# Substitutions in a nanobody against a bacterial DUF1330 domain-containing protein

Target, a DUF1330 domain-containing protein: MALNPTQEQIQKLLQSGHEGPVAMVNLLTFKDKNSYLRYAAGVEKIGGEFGLKLLFWGDVVTTVIGEDVEFQTIAIMEYPSLQAFIEFASSKKYDAIKKHRIEGLESQFLVATKQLKPED

Starting nanobody, numbered sequentially: QVQLVESGGGLVQPGGSLRLSCAASGFEEQGKYILGNGWFRQAPGQGLEAVAAISLSDGSTYYADSVKGRFTISRDNSKNTLYLQMNSLRAEDTAVYYCAATLGFKFKSLEDYDYWGQGTLVTVSS

Co-folded model of the target and the binder:
């Protein structure tokens, strides 16, 4: 199971034309949630120097409309730019904690979004 | 485990053409993403010089003055492969050509590059 972006996905993201903050929407399925929580604690310690801001973190209670989803948790992290996302993901500090993410996840979807404001 | 492998070098007459290829492997598996890719060359008794480079973040390119109009850098992102099309070759283009990759956004200078291939020899001779 691939838990990392492909080179092509990274290039598509960077060449998307998106500028400014990016909200990274994580849809997570765990195989070892405690390992993932160690990763999350690591991100909390180091994320501030890269400008990361946690926008949302919640466990799925149930599917209300549609077929049952397989993911168990939604986490949304804002990065100040696409460059900040790449710099974080490529950093030695991230490398030091990345193992805990890989060990904790069964699967992941990661979607780059532009947060919209209701009255804009 | 990351690896850059050049191919396509050889002997060619002045005025001829060659296409160099550079296949990148192992990077995604280690969470490393190439943001700049380039060709450098070293003639006998000379230092490394930048030949051409391409940014994978915005698609911009760099060419040394000595190769502008004759060489074209390109990349097939689905194959993670960098190319250098060399036309109108001259004796002074004789060198070992190295493929290089950087994970950073700066891509035009020798010091920006951390990953290097073993090189492929291009000889331009009659």
């Amino acid at each position: 199971m691939a838990l990392n972006p492909t080179q092509e996905q990274i290039q598509k993201l960077l060449q998307s034309g998106h500028e400014g903050p990016v909200a990274m929407v994580n849809l997570l399925t765990f195989k070892d949630k405690n390992s993932y929580l160690r990763y999350a604690a690591g991100v909390e310690k180091i994320g501030g120097e890269f400008g990361l801001k946690l926008l949302f973190w919640g466990d799925v209670v149930t599917t209300v409309i549609g077929e049952d989803v397989e993911f168990q948790t939604i986490a949304i992290m804002e990065y100040p730019s696409l460059q900040a996302f790449i710099e974080f993901a490529s950093s030695k500090k991230y490398d030091a904690i990345k193992k805990h993410r890989i060990e904790g996840l069964e699967s992941q979807f990661l979607v780059a979004t532009k947060q919209l404001k209701p009255e804009d | 485990q990351v690896q850059l492998v050049e191919s396509g070098g050889g002997l060619v007459q002045p005025g001829g053409s060659l296409r160099l290829s550079c296949a990148a492997s192992g990077f995604e598996e280690q969470g490393k993403y190439i943001l700049g890719n380039g060709w450098f060359r070293q003639a006998p008794g000379q230092g490394l010089e930048a030949v051409a480079a391409i940014s994978l973040s915005d698609g911009s390119t760099y060419y040394a003055d000595s190769v502008k109009g004759r060489f074209t850098i390109s990349r097939d992102n689905s194959k993670n492969t960098l190319y250098l099309q060399m036309n109108s070759l001259r004796a002074e283009d004789t060198a070992v050509y190295y493929c290089a990759a950087t994970l950073g956004f700066k891509f035009k200078s020798l010091e920006d590059y951390d990953y290097w291939g073993q090189g492929t020899l291009v000889t331009v001779s009659s």

All structures and binding outcomes here were predicted computationally rather than measured.

## Variant 1: K32→Y and Y33→I

In the nanobody's CDR1, K32 had no stable contact, while Y33 hydrogen-bonded to the target's P5 backbone and lay against P5, T6, Q7 and I10. K32→Y with Y33→I yielded a binder predicted to grip about as firmly, so the starting sequence remained the working design.

I33 kept target Q7 and I10, and Y32 grazed D95 and K98. Binder L56 lost its bond to target Q15, but binder Q30 gained a backbone hydrogen bond to K98, perhaps compensating.

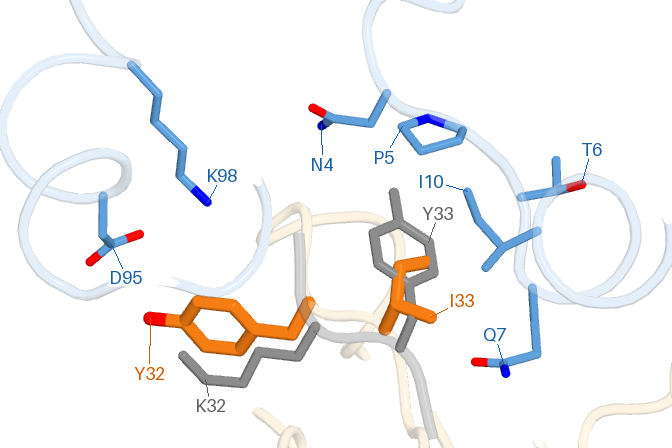
K32→Y and Y33→I (old side chains gray, new orange) near target P5, Q7, I10, D95 and K98 (blue). Only one of the repeated predictions is pictured each time, with dashes for its possible hydrogen bonds; the discussion ignores those that don't recur across predictions.

## Variant 2: E28→Y and K32→Y

CDR1's E28 rested against target T6 and Q7 and hydrogen-bonded to the Q7 backbone; K32 had no partner. Tyrosines at both positions were predicted to leave the nanobody less able to bind. No reliable pose emerged to show why.

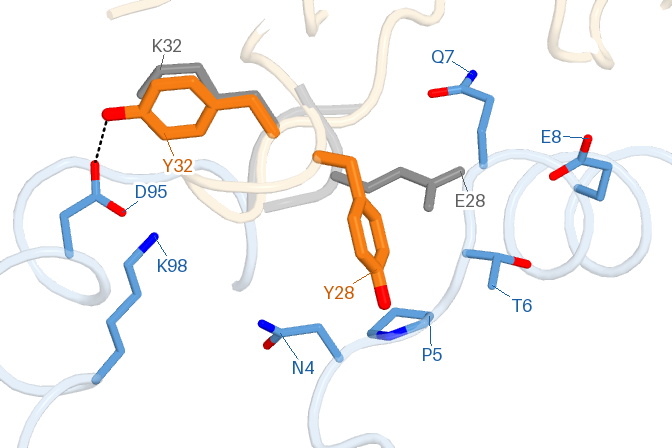
E28→Y and K32→Y near target T6, Q7, D95 and K98.

## Variant 3: E28→Y and Y33→I

Both original residues touched target T6 and Q7. Grafting E28→Y and Y33→I onto the working design left its modelled grip about unchanged, and neither was kept.

Y28 lay along target N4, P5 and T6 and hydrogen-bonded to N4, while I33 touched P5 and I10. Binder Q30 bonded to target K98, but binder L56 let go of Q11 and Q15, and framework R75 of Q11. Gains and losses may have cancelled.

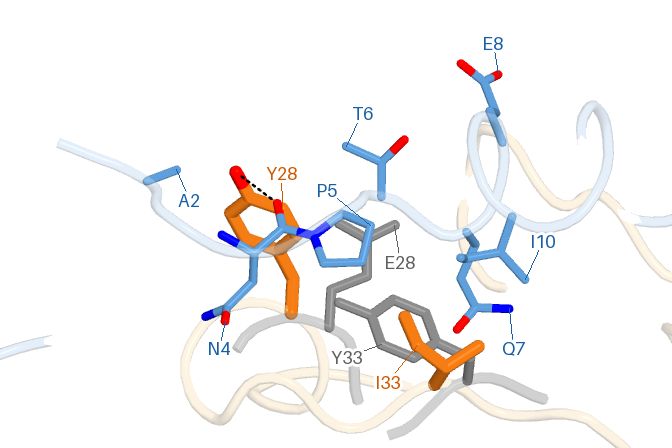
E28→Y and Y33→I near target N4, P5, T6 and I10.

## Variant 4: E28→Y and F105→P

E28 touched target T6 and Q7, and CDR3's F105 sat against helical Q83, I86 and E87. E28→Y with F105→P gave a binder expected to grip far less firmly. The pose was uncertain, though proline may have removed aromatic packing and constrained the loop.

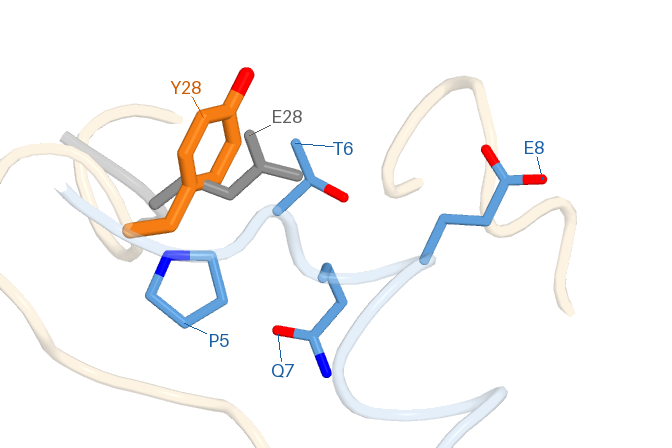
E28→Y near target P5, T6, Q7 and E8.

## Variant 5: E28→Y and G104→R

Unlike E28, CDR3's G104 had no lasting target contact. The E28→Y, G104→R variant was computed to be much less able to bind. It had no dependable pose; the loop might need glycine's flexibility, but neither substitution was tested alone.

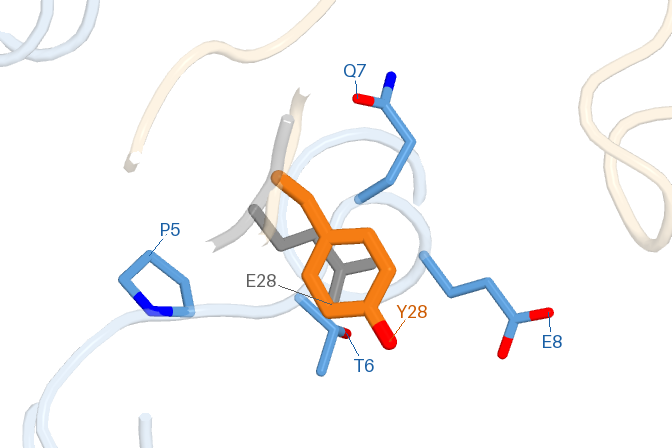
E28→Y beside target residues P5 through E8.

## Variant 6: E28→Y and S57→T

CDR2's S57 leaned on target L14, and E28 on T6 and Q7. Adding E28→Y and S57→T greatly loosened the predicted grip. The complex was too uncertain to explain the loss.

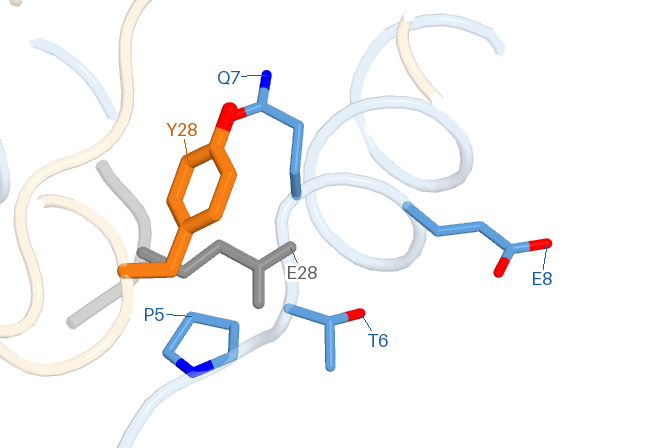
E28→Y with target T6, Q7 and their neighbors.

## Variant 7: Y33→I and K106→R

Y33 covered target P5, T6, Q7 and I10, whereas CDR3's K106 had no stable partner. Y33→I with K106→R yielded about the same computed grip and was not carried forward.

I33 retained target P5, Q7 and I10, R106 stayed unengaged, and binder Q30 again bonded to target K98. Hydrophobic packing at position 33 may matter more than tyrosine's hydrogen bond.

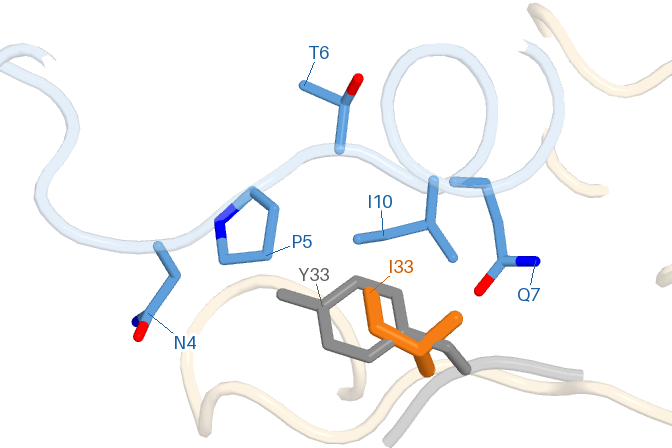
Y33→I near target P5, Q7 and I10.

## Variant 8: Y33→D and L56→D

CDR2's L56 touched target Q11 and made a backbone hydrogen bond to Q15, while Y33 covered the P5 and I10 patch. Aspartates at both positions were predicted to leave the nanobody far less able to bind. No pose was trustworthy, but burying small charged groups where larger neutral ones had packed was plausibly costly.

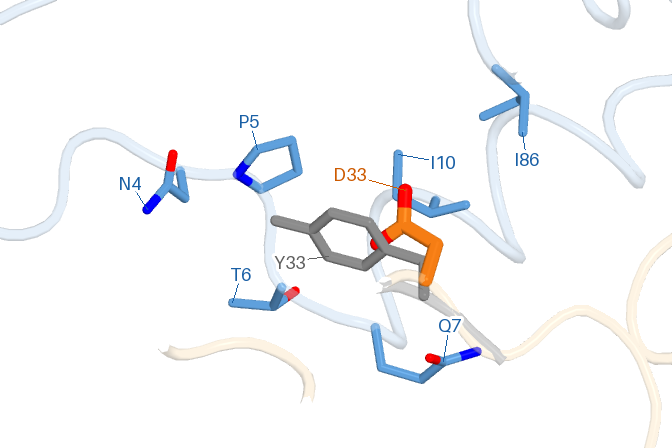
Y33→D, laid onto the earlier design's pose, near target P5, Q7 and I10.

## Variant 9: L56→Y and D58→S

L56 met target Q11 and Q15; nearby D58 in CDR2 had no persistent contact. Introducing L56→Y and D58→S loosened the modelled grip. Tyrosine may have been too bulky, although no clear pose supported that guess.

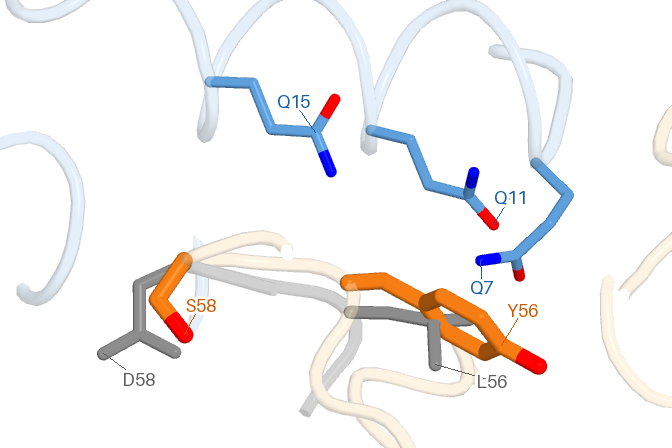
L56→Y and D58→S near target Q7, Q11 and Q15.

## Variant 10: Y33→R and L56→K

Y33 and L56 lay against uncharged target residues, including I10 and Q11. Y33→R with L56→K produced a binder predicted to grip far less firmly. Its placement was unresolved, but together with variant 8 it suggested that this pair of positions tolerated neither sign of charge.

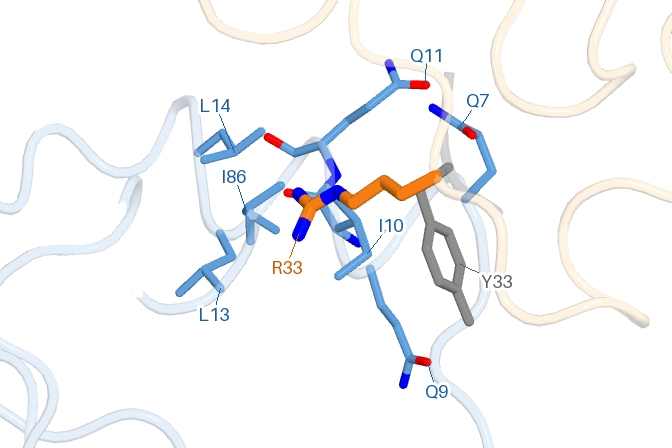
Y33→R, laid onto the earlier design's pose, near target I10, L14 and I86.

## Variant 11: L56→T and F105→H

L56 contacted target Q11 and Q15, and F105 contacted Q83, I86 and E87. The L56→T, F105→H variant was expected to bind about as well and was not kept.

T56 touched target Q11 and made backbone hydrogen bonds to Q11 and Q15, while H105 retained only Q83. Binder R75 lost target Q11, but binder Q30 and N80 reached K98 and Q7 respectively, possibly offsetting the losses.

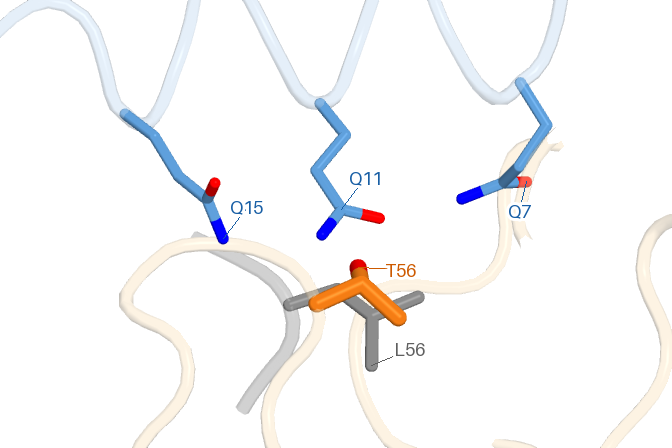
L56→T near target Q7, Q11 and Q15.

## Variant 12: S57→L and D58→Q

S57 sat against target L14, with D58 unengaged. Grafting on S57→L and D58→Q sharply loosened the computed grip. Without a reliable pose, crowding by leucine was only a possible reason.

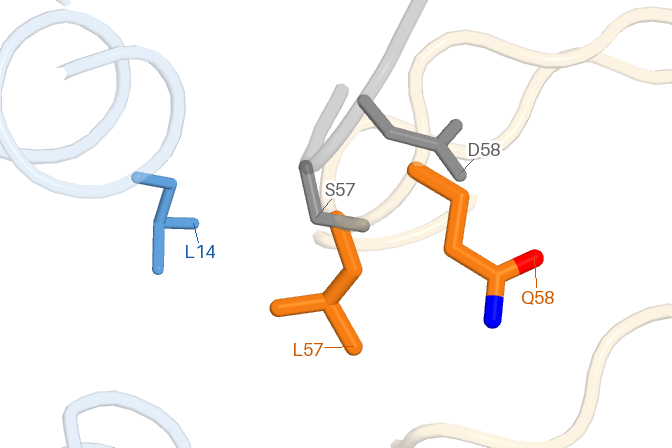
S57→L and D58→Q near target L14.

## Variant 13: L56→I and S57→T

L56 and S57 faced the target helix at Q11, L14 and Q15. L56→I with S57→T yielded a binder predicted to grip far more firmly, and it became the working design.

I56 preserved leucine's contacts, and T57 brushed target L14 and Q15. Framework N77 and N80 gained packing against target E8 and Q7 respectively, and binder Q30 bonded to K98, while binder R75 and N77 lost their hydrogen bonds to Q11. The β-branched side chains may have stiffened CDR2 and reseated the nanobody. S57→T had fared badly alongside E28→Y, so the credit belonged to the pair.

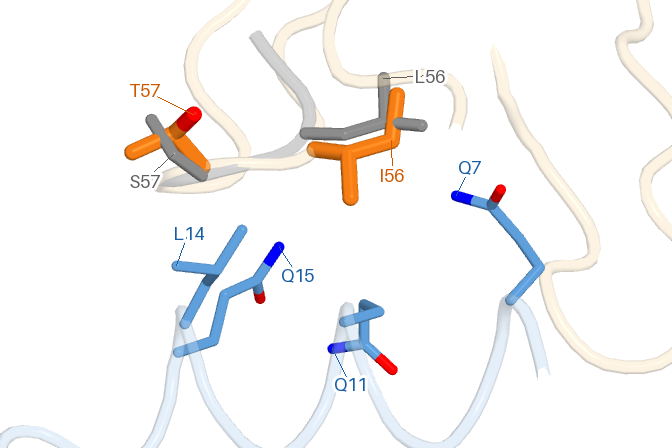
L56→I and S57→T near target Q11, L14 and Q15.

## Variant 14: N37→D and L103→T

Neither CDR1's N37 nor CDR3's L103 consistently touched the target. N37→D with L103→T was predicted to leave the nanobody better able to bind, and both joined the working design.

The new residues made no stable contact either, though framework N77 now packed against and hydrogen-bonded to target Q7. The effect was presumably indirect, perhaps through loop shape.

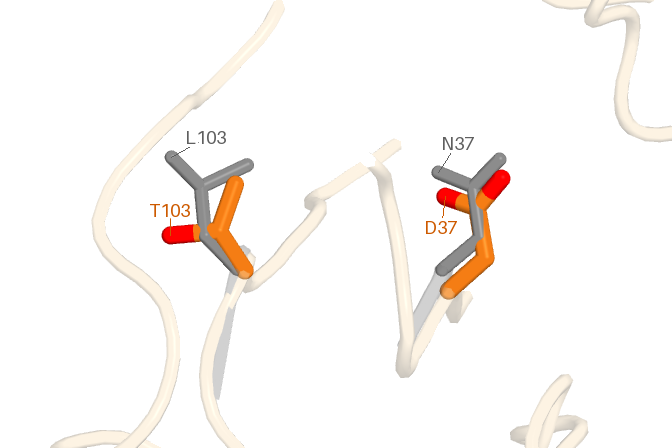
N37→D and L103→T, with no target residue close enough to draw.

## Variant 15: L35→I and D58→G

In the updated working design, CDR1's L35 grazed target I10, L14 and I86, and D58 grazed Q15. Adding L35→I and D58→G greatly loosened the predicted grip.

I35 settled against target I86, and G58 had no partner. Binder I56 and T57 gained packing around target L14, but I56 lost its Q15 bond and binder N77 left E8. Glycine may have let CDR2 slip; the extra hydrophobic contact apparently did not compensate.

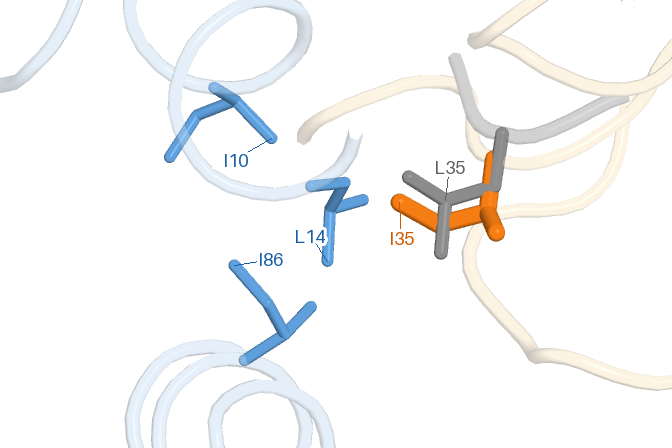
L35→I near target I10, L14 and I86.

## Variant 16: E28→Y and K32→Y

E28 still held target T6 and Q7, and K32 remained free. On this background, E28→Y with K32→Y gave a binder computed to grip far less firmly. Again no pose was dependable, so losing glutamate's bond to target Q7 was only a candidate explanation.

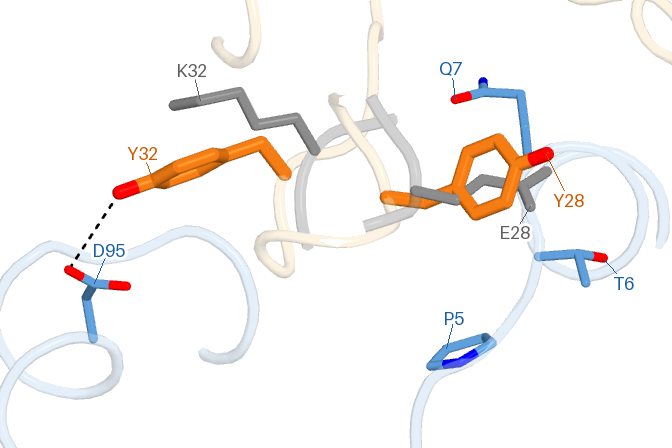
E28→Y and K32→Y near target P5, T6, Q7 and D95.

## Variant 17: Y33→I and F105→P

Y33 covered target P5, T6, Q7 and I10, and F105 met Q83 and I86. The Y33→I, F105→P variant was predicted to be much less able to bind.

I33 kept most of the packing, but P105 had no stable contact. Binder E28 and N77 lost some hold on target Q7, although E28 reached N4 and binder L35 pressed against I86. Since Y33→I had been tolerated on the earlier background, proline was the likelier cause.

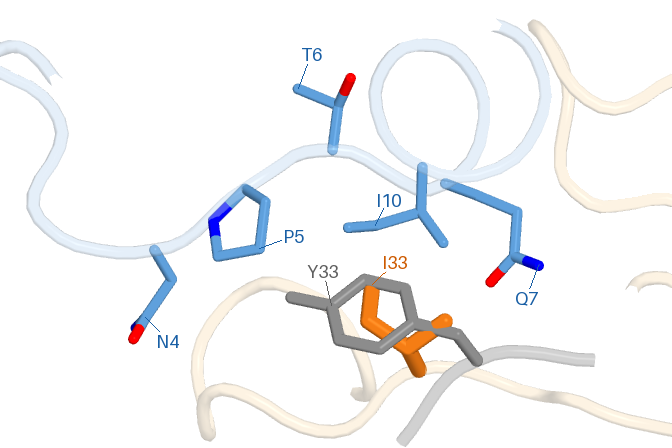
Y33→I beside target P5, T6, Q7 and I10.

## Variant 18: Y33→W and L35→V

Y33 bonded to the target's P5 backbone, and L35 lightly touched I10, L14 and I86. Grafting on Y33→W and L35→V greatly loosened the modelled grip.

W33 kept that bond and reached target A89, while V35 only grazed I86. Other gains included a salt bridge from binder K32 to target D95, yet framework N77 lost Q7 and E8. The larger ring or shorter valine may have tilted the nanobody away from that helix.

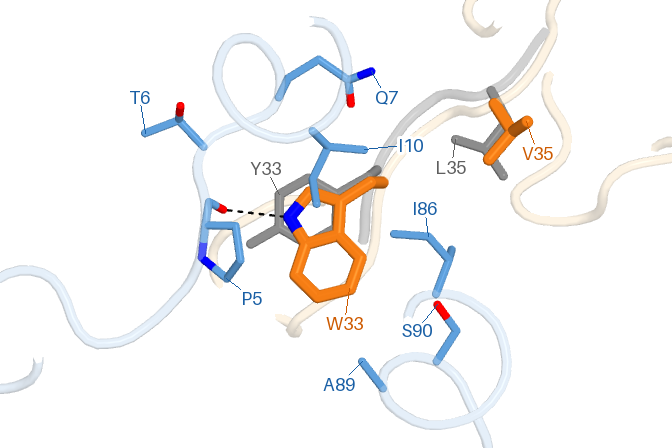
Y33→W and L35→V near target P5, I10, I86 and A89.

## The final design

The best design was variant 14, carrying N37→D, L56→I, S57→T and L103→T. It was predicted to bind far better than the start, with a confidently modelled interface.

Final sequence: QVQLVESGGGLVQPGGSLRLSCAASGFEEQGKYILGDGWFRQAPGQGLEAVAAISITDGSTYYADSVKGRFTISRDNSKNTLYLQMNSLRAEDTAVYYCAATTGFKFKSLEDYDYWGQGTLVTVSS

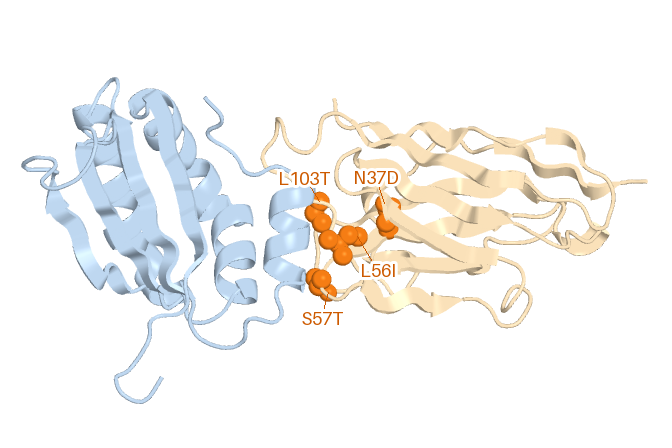
The final complex, with the target pale blue, the binder pale orange and the substituted side chains as orange spheres.

## What this target wants from a binder

The predictions favored a binder that covered the target from P5 to Q15, especially Q7, and also reached Q83 and I86. In CDR1, E28 and Y33 supplied packing and hydrogen bonds to the target backbone, while the I34 backbone bonded to target Q7. Isoleucine could stand in at position 33 in several pairings, without improvement.

In CDR2, the predictions favored compact, β-branched I56 and T57 together, helped by the D37 and T103 pair in the other loops. Framework N77 and N80 offered polar side chains around target Q7. CDR3 position 105 suited an aromatic ring, with histidine tolerated alongside T56.

Substitutions to avoid, all judged in pairs, were charges at binder positions 33 and 56, proline at 105, arginine at 104, bulkier residues at 56 or 57 with D58 replaced, and changes to L35 combined with W33 or G58. E28→Y was tolerated only with Y33→I. Extra contacts did not ensure stronger predicted binding when the framework lost its hold on target Q7 or E8.